# Working a nanobody into the helical face of an archaeal winged helix-turn-helix protein

## The target and its site

The target is a winged helix-turn-helix protein from Archaea, possibly a single domain of a longer chain. This fold is best known from DNA-binding proteins.

Target sequence: MDDQDLKILGAMNAISPMSFVSPIEVNDIVKLNKMDLGDRLMLMKKLGYVDIITRDFVSSNTLPNFIAKIKLTDLGRRALKEI

The site is mostly helical. Its greasy part is made of L6, A14, I15, I29 and L80, with I83 in a nearby loop and G10 leaving a small gap in the surface. Around that sit charged residues: D3, K7, E25 and D28. A binder therefore has to cover a hydrophobic patch and also deal with a mostly acidic rim.

The binder is a nanobody, numbered straight along the chain shown.

Starting nanobody: QVQLVESGGGLVQPGGSLRLSCAASGSIGSFNIMGWYRQAPGKQRELVAHILSTGSANYADSVKGRFTISRDNAKNTVYLQMNSLKPEDTAVYYCNERSFDSVSGIIVPARDGDSWGQGTQVTVSS

Folding the sequences together gives this model.
């Protein structure tokens, strides 16, 4: 978990701490390359900080790696409180 | 700390249009999210649409294609254009604002709780 990952979690928390949010809206805040954002989100899912919904197609509402919606877990929210 | 004044509600026939406005004043953060929620009698308050200070907008599925949220950052005002209104849209509409600070690039709430308007009634009835 580096500083950029914490910025992603912070943006998710700002949009909605308890609900699925758009990774496109998150990226409007953090302004990453969409592939880099997708890769970071998949790793954070494996580590338990986020939940991810994917689709079987890419659209204007998905990242190139098919991520469509993302949500903070309790662990993700706790990581933000430690800063 | 932030005061919200809503306007634009009223009685309209099905298929009609209304435009809601919400002007924010007070200590508005450099980043905020403004939006509209609605509550019909006996139901929980639900998100209708919100818009980030960056301009990014999101909508409830029930209003997509019919409602448009916009903002004028210079006036700290958010608008909701409601077209093709249906009886199901009948509710009290509340403006909401959430302000944020940045701590080393991480967006955090600027204060406890949201700011809410007093509500404006929208009634869609023949």
């Amino acid at each position: 978990m580096d500083d950029q990952d914490l910025k992603i979690l912070g943006a998710m928390n700002a949009i909605s701490p308890m609900s699925f949010v758009s990774p496109i809206e998150v990226n409007d805040i953090v302004k990453l390359n969409k592939m880099d954002l997708g890769d970071r989100l998949m790793l954070m899912k494996k580590l338990g900080y986020v939940d991810i919904i994917t689709r079987d197609f890419v659209s204007s509402n998905t990242l190139p790696n098919f991520i469509a919606k993302i949500k903070l877990t309790d662990l993700g929210r706790r990581a933000l409180k430690e800063i | 700390q932030v005061q919200l004044v809503e306007s634009g509600g009223g009685l309209v026939q099905p298929g009609g249009s209304l435009r809601l406005s919400c002007a924010a004043s007070g200590s508005i953060g450099s980043f905020n999210i403004m939006g509209w929620y609605r509550q019909a009698p006996g139901k929980q308050r639900e998100l209708v649409a919100h818009i980030l200070s960056t301009g990014s907008a999101n909508y409830a599925d029930s209003v997509k294609g019919r409602f448009t949220i916009s903002r004028d950052n210079a006036k700290n005002t958010v608008y909701l254009q409601m077209n093709s209104l249906k009886p199901e849209d009948t509710a009290v509409y509340y403006c909401n604002e959430r302000s944020f600070d940045s701590v080393s690039g991480i967006i955090v709430p600027a204060r406890d709780g949201d700011s809410w308007g007093q509500g404006t009634q929208v009634t869609v009835s023949s």

In the starting model, all three of its loops reach the target. From CDR1, F31 lies against target I29. In CDR2, H50 hydrogen-bonds to E25 and T54 to D28, while L52, S56 and N58 fill in around those two acids and I29. In CDR3, R98 hydrogen-bonds to the backbone of A14 and I15, F100 covers A14, I106 sits among L6, K7 and I83, and I107 touches A14 and I29.

Nothing here was tested at a bench: the structures are predicted, and every verdict on binding is inferred from them. Each candidate below is one swap made on the running best and judged against it.

## CDR3 over A14, L6 and I29

The first candidate was R98E, in CDR3. It was predicted to weaken binding severely, so the starting design stayed the running best. R98 had used its side chain to hydrogen-bond to the backbone of target A14 and I15. With E98 the model found no placement it could trust, so there are no new contacts to read. The likely reason is the reversal of charge, which replaces a long hydrogen-bond donor with an acid that cannot play the same part.

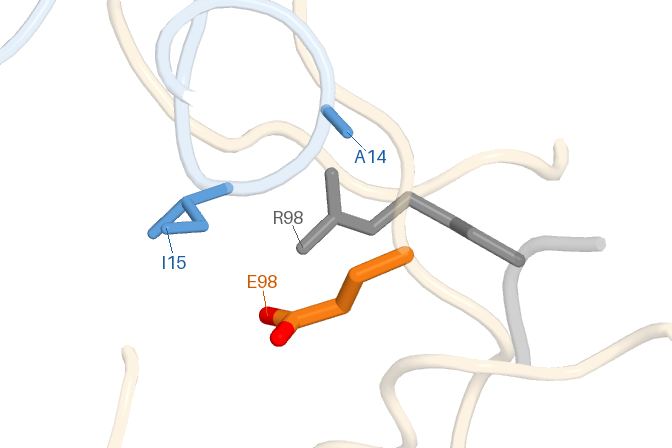
R98E laid onto the earlier design's pose, with the old side chain in gray, the new one in orange and target residues A14 and I15 in blue. These views use one predicted model apiece and draw its polar contacts as dashes; the text follows the consensus of the predictions, so the two can differ.

Next came I106W, further along CDR3. This swap was predicted to destabilize the complex by a wide margin, and it was not kept. I106 had been nestled among target L6, K7 and I83. Tryptophan is also hydrophobic but far bulkier, and the model could not settle on a reliable pose for it. Presumably the space that suits isoleucine is too tight for a double ring.

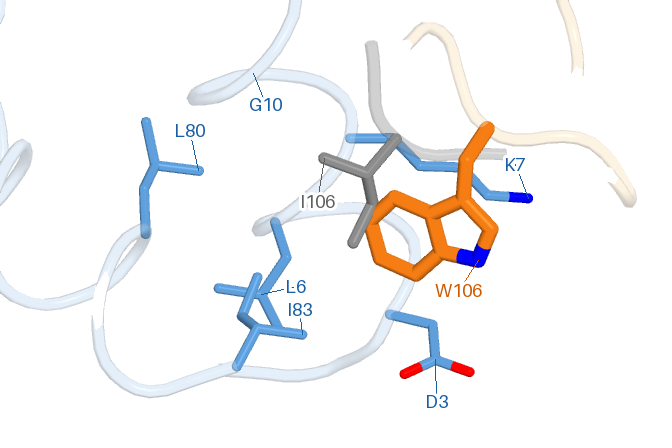
I106W, shown with target residues including L6, K7 and I83.

At the neighboring position, the candidate was I107Y. Binding was predicted to diminish greatly, and the running best was unchanged. I107 had touched target A14 and I29, two small-to-medium hydrophobic residues. Y107 gave no dependable pose. Tyrosine brings both a larger ring and a polar hydroxyl, and either could be a poor fit for that spot.

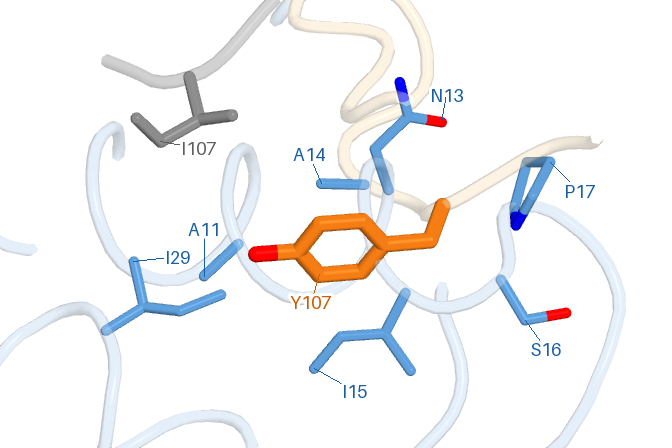
I107Y laid onto the earlier design's pose, near target residues including A14 and I29.

## Three loops around I29, I83 and E25

F31I moved attention to CDR1. The swap was predicted to weaken binding by a large amount, leaving the running best as it was. F31 had laid its ring against target I29. Isoleucine keeps the hydrophobic character but gives up the flat aromatic surface, and the model lost its grip on how the complex sits. That suggests greasiness alone does not replace the ring here.

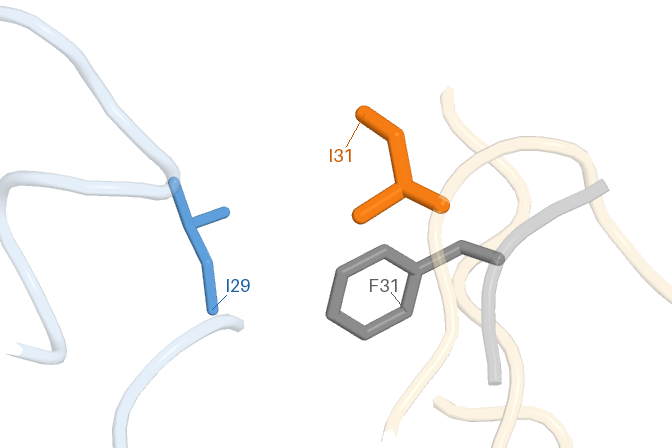
F31I, with target residue I29.

Back in CDR3, I106V trimmed a single methylene from the side chain. Even so, it was predicted to destabilize the complex heavily, and it was dropped. The isoleucine's contacts with target L6, K7 and I83 could not be traced in the variant, because no trustworthy pose came out. Valine is smaller where tryptophan was larger, so the two candidates together hint that this position is sensitive to size in both directions.

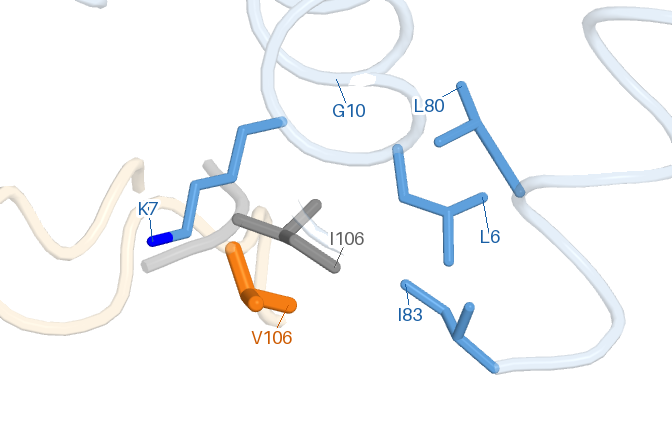
I106V, near target residues including L6, K7 and I83.

The candidate in CDR2 was H50N. It was predicted to diminish binding strongly and was not carried forward. H50 had hydrogen-bonded to target E25. Asparagine can also form hydrogen bonds, but it is shorter and has no ring, and its pose could not be relied on. A plausible reading is that it does not fill the space or reach the acid as histidine does.

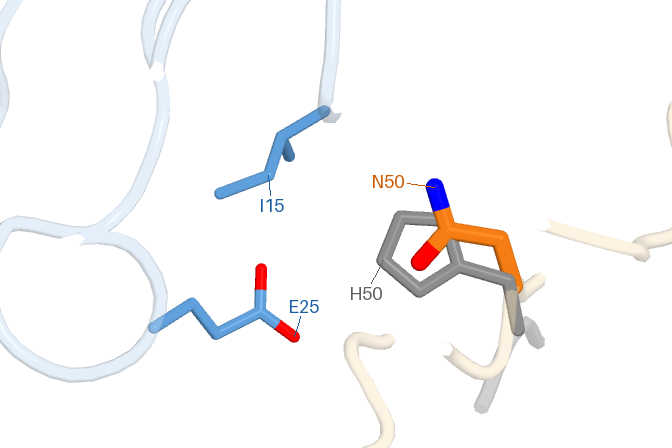
H50N, with target residues I15 and E25.

## CDR3 near K7, A14 and I29

S104N changed a polar CDR3 residue into a slightly larger polar one. This swap was predicted to strengthen binding, and it became the running best. The contacts do not say why: S104 only grazed target K7, and N104 did no more than that. The gain may come from something the contact list does not capture, such as how the loop holds its shape, but that is a guess.

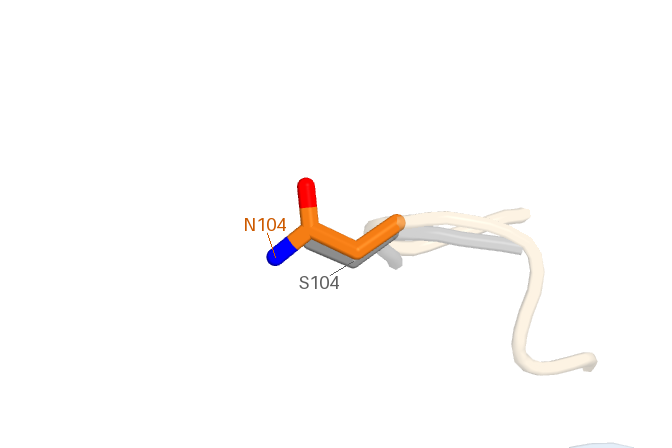
S104N in CDR3, with no target residue close enough to be drawn.

With N104 in place, the next candidate was F100N. A large loss of predicted binding followed, and the running best held. F100 had covered target A14 with its ring. Asparagine is small and polar, a poor partner for an alanine methyl group, and no reliable pose emerged. Losing hydrophobic cover at A14 is the probable cause.

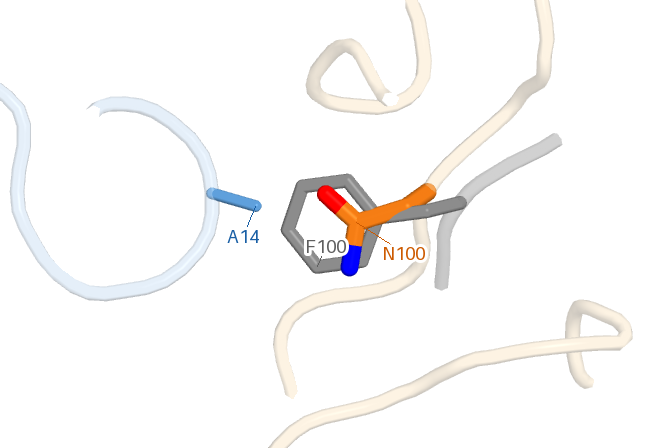
F100N, with target residue A14.

I107L returned to the position where tyrosine had been tried. It was predicted to boost binding, and the design with N104 and L107 became the running best. In the model just before this swap, I107 rested on target I29 alone; L107 touched both A14 and I29. Leucine has the same number of atoms as isoleucine but branches further out, which may let it bridge the two residues.

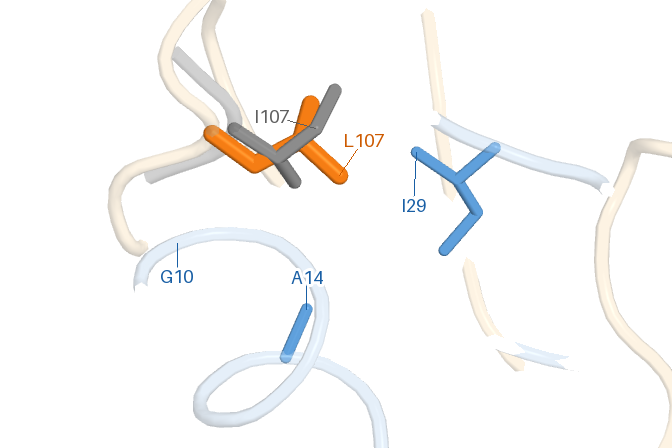
I107L, with target residues G10, A14 and I29.

## Aromatic side chains at I29 and A14

F31Y kept the ring in CDR1 and added a hydroxyl. The prediction was a drastic weakening of binding, so F31 stayed. Where phenylalanine had sat firmly against target I29, Y31 made only a marginal contact. The added polar group is the only chemical difference, and it probably sits badly beside a purely hydrophobic partner. Read with F31I, this suggests the position favors a ring with no polar group on it.

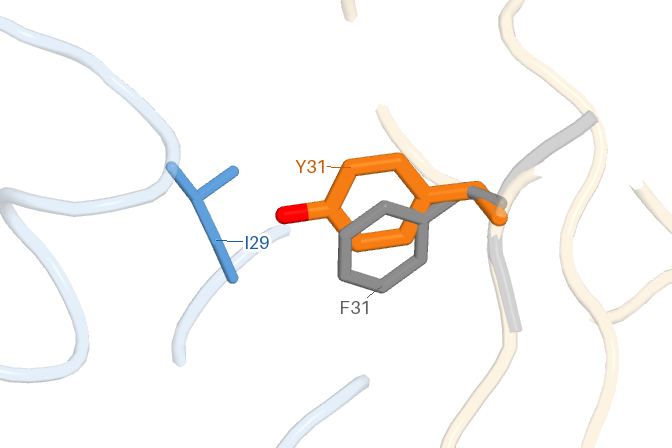
F31Y, with target residue I29.

The same addition was then tried in CDR3 as F100Y. It was predicted to weaken binding, though less severely than asparagine had at this position, and the running best did not change. Y100 still lay against target A14, just as F100 had, so the contact list does not explain the loss. The extra hydroxyl may carry a cost near a hydrophobic surface, but the model does not show it directly.

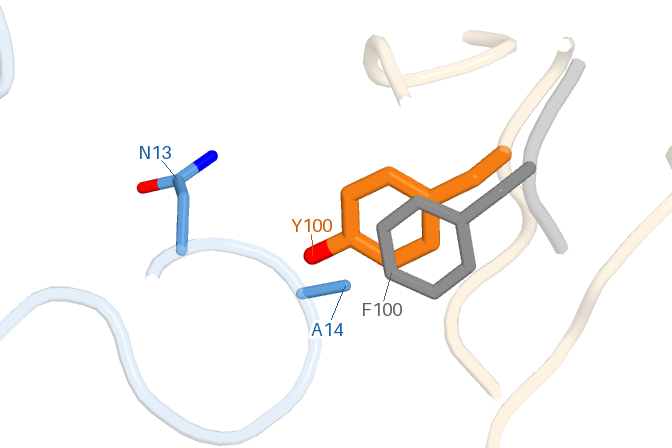
F100Y, with target residues N13 and A14.

L107Y tested tyrosine at position 107 again, now against leucine. It was predicted to destabilize the complex severely and was set aside. L107's contacts with target A14 and I29 had no readable counterpart, since the variant gave no pose worth trusting. Tyrosine has now fared badly in place of both isoleucine and leucine, which fits the idea that the spot wants a compact aliphatic side chain.

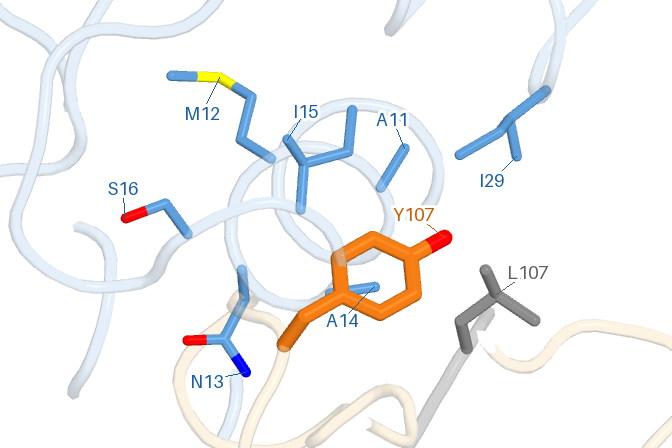
L107Y laid onto the earlier design's pose, among target residues including A14 and I29.

## CDR2 at D28, and the outer contacts

T54I exchanged a polar CDR2 residue for a hydrophobic one of similar branching. It was predicted to strengthen binding, and it joined N104 and L107 in the running best. The starting model had shown T54 hydrogen-bonding to target D28, but by this stage it only brushed that residue. I54 made fuller contact with D28 and reached I29 too, and H50 gained closer contact with E25. The larger hydrophobic surface next to I29 is the likeliest source of the gain.

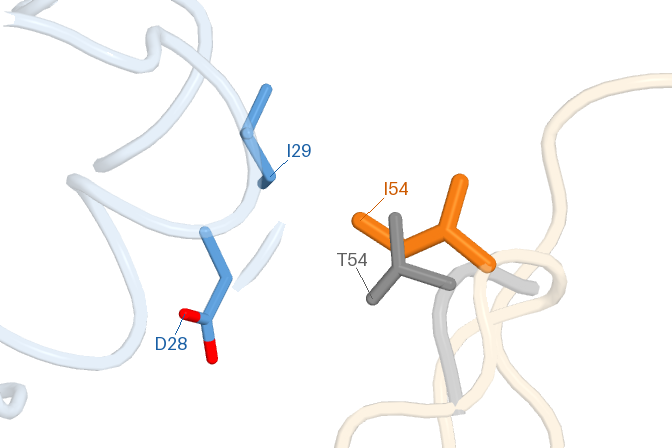
T54I, with target residues D28 and I29.

N104S undid the earlier change in CDR3. Predicted binding fell sharply, so N104 was retained. In the running best, N104 lightly touched target D3 and K7; with serine back, no pose could be trusted. The result agrees with the earlier gain from S104N, yet such slight contacts hardly account for so large a drop, and the reason remains open.

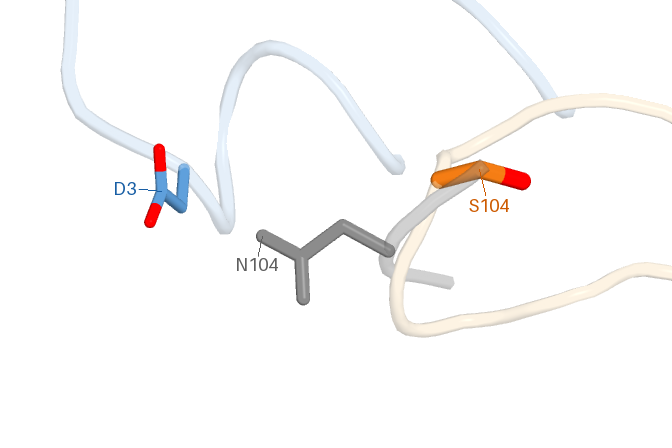
N104S, with target residue D3.

N58S shortened a side chain at the edge of CDR2. It was predicted to leave binding about the same, and the running best kept N58. The asparagine had made faint contact with target S22 and E25, and the serine kept only the touch on E25. Since neither residue leans much on the target, there was probably little to lose.

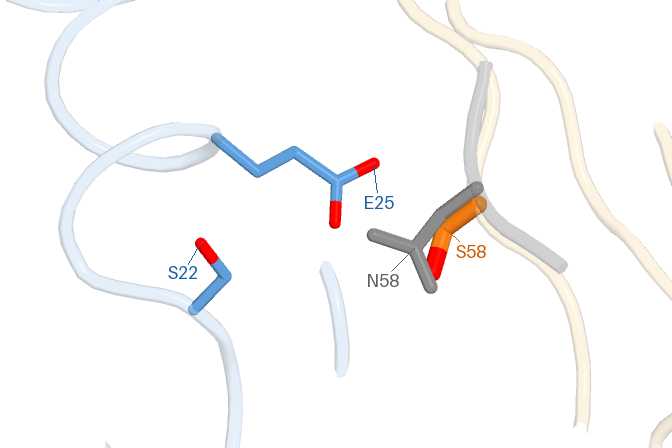
N58S, with target residues S22 and E25.

D112G removed an acidic side chain near the end of CDR3. Here too the predicted binding was essentially unchanged, and D112 stayed. Neither the aspartate nor the glycine had any lasting contact with the target, which fits the flat result.

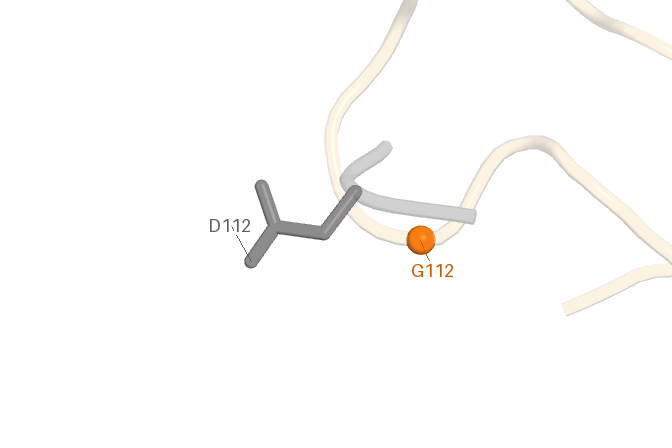
D112G, with the old binder laid onto the new pose and no target residue close enough to be drawn.

## Across A14, I15 and D28 again

L107P put a rigid residue where the leucine had been. It was predicted to weaken binding greatly and was rejected. P107 did meet the target, touching G10, A11 and A14, but the contact with I29 was gone. In CDR2, H50 no longer lay close against E25, nor S56 against D28. Proline restricts the backbone and is less able to extend a side chain, so the loop may have settled differently.

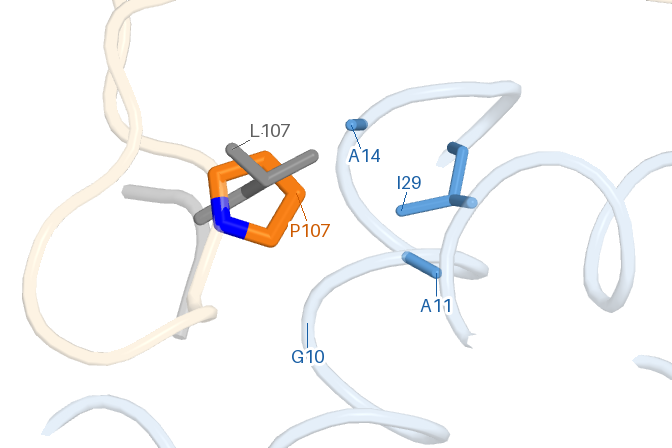
L107P, with target residues G10, A11, A14 and I29.

R98Y offered a neutral aromatic residue in place of the arginine. The complex was predicted to be far less stable, and R98 remained. Its hydrogen bonds to the backbone of target A14 and I15 had no dependable replacement in the model. Tyrosine can hydrogen-bond, but it lacks arginine's positive charge and its several donor groups. Glutamate lacks them as well, so both failures fit the same explanation.

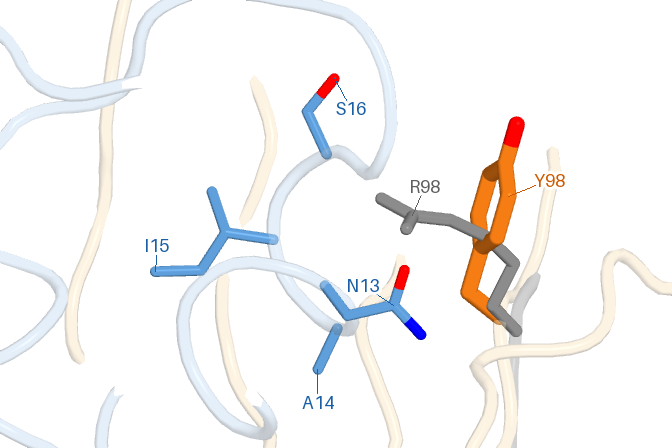
R98Y laid onto the earlier design's pose, near target residues including A14 and I15.

I54L swapped one aliphatic CDR2 residue for another of equal size. It was nevertheless predicted to diminish binding markedly, and I54 was kept. L54 made only light contact with target D28, I29 and K31, where I54 had been snug against the first two. The two side chains differ only in where they branch, so shape seems to matter here as well as greasiness.

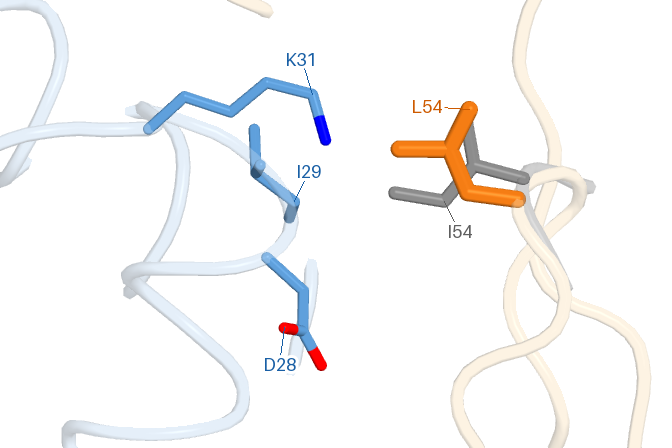
I54L, with target residues D28, I29 and K31.

That leaves the best design overall: the starting nanobody with S104N, I107L and T54I. It is predicted to bind far better than the start.

Best design: QVQLVESGGGLVQPGGSLRLSCAASGSIGSFNIMGWYRQAPGKQRELVAHILSIGSANYADSVKGRFTISRDNAKNTVYLQMNSLKPEDTAVYYCNERSFDSVNGILVPARDGDSWGQGTQVTVSS

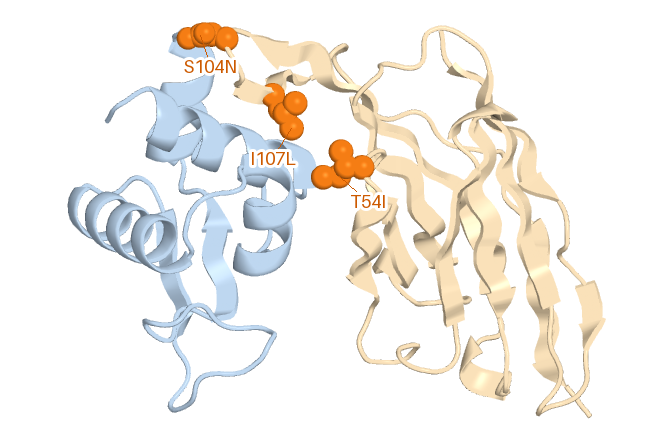
The whole final complex, with the target in pale blue, the binder in pale orange and the side chains that differ from the start as orange spheres.

## What this target wants from a binder

The predictions favor a hydrophobic core with closely matched shapes. At position 31, they favor a plain phenylalanine against target I29, since both isoleucine and tyrosine cost a great deal. Position 100 also favors phenylalanine, over A14: tyrosine was worse and asparagine much worse. Position 106 favors isoleucine among L6, K7 and I83, with neither tryptophan nor valine tolerated. At 107, leucine is preferred to isoleucine for spanning A14 and I29, while tyrosine and proline are best avoided.

Around that core, polar groups seem to need a definite partner. The predictions favor arginine at 98, for the backbone of A14 and I15, and histidine at 50, beside E25. At 54, isoleucine did better than threonine despite the acidic neighbor D28, and leucine was no substitute.

Asparagine at 104 is favored over serine, tested in both directions, but the contacts do not explain why. Positions 58 and 112 look tolerant of the one swap tried at each. The broad lesson is to avoid adding polar groups or extra bulk over A14 and I29, and not to assume that two hydrophobic side chains are interchangeable. All of this describes what the models prefer; whether any of these designs really binds is unknown.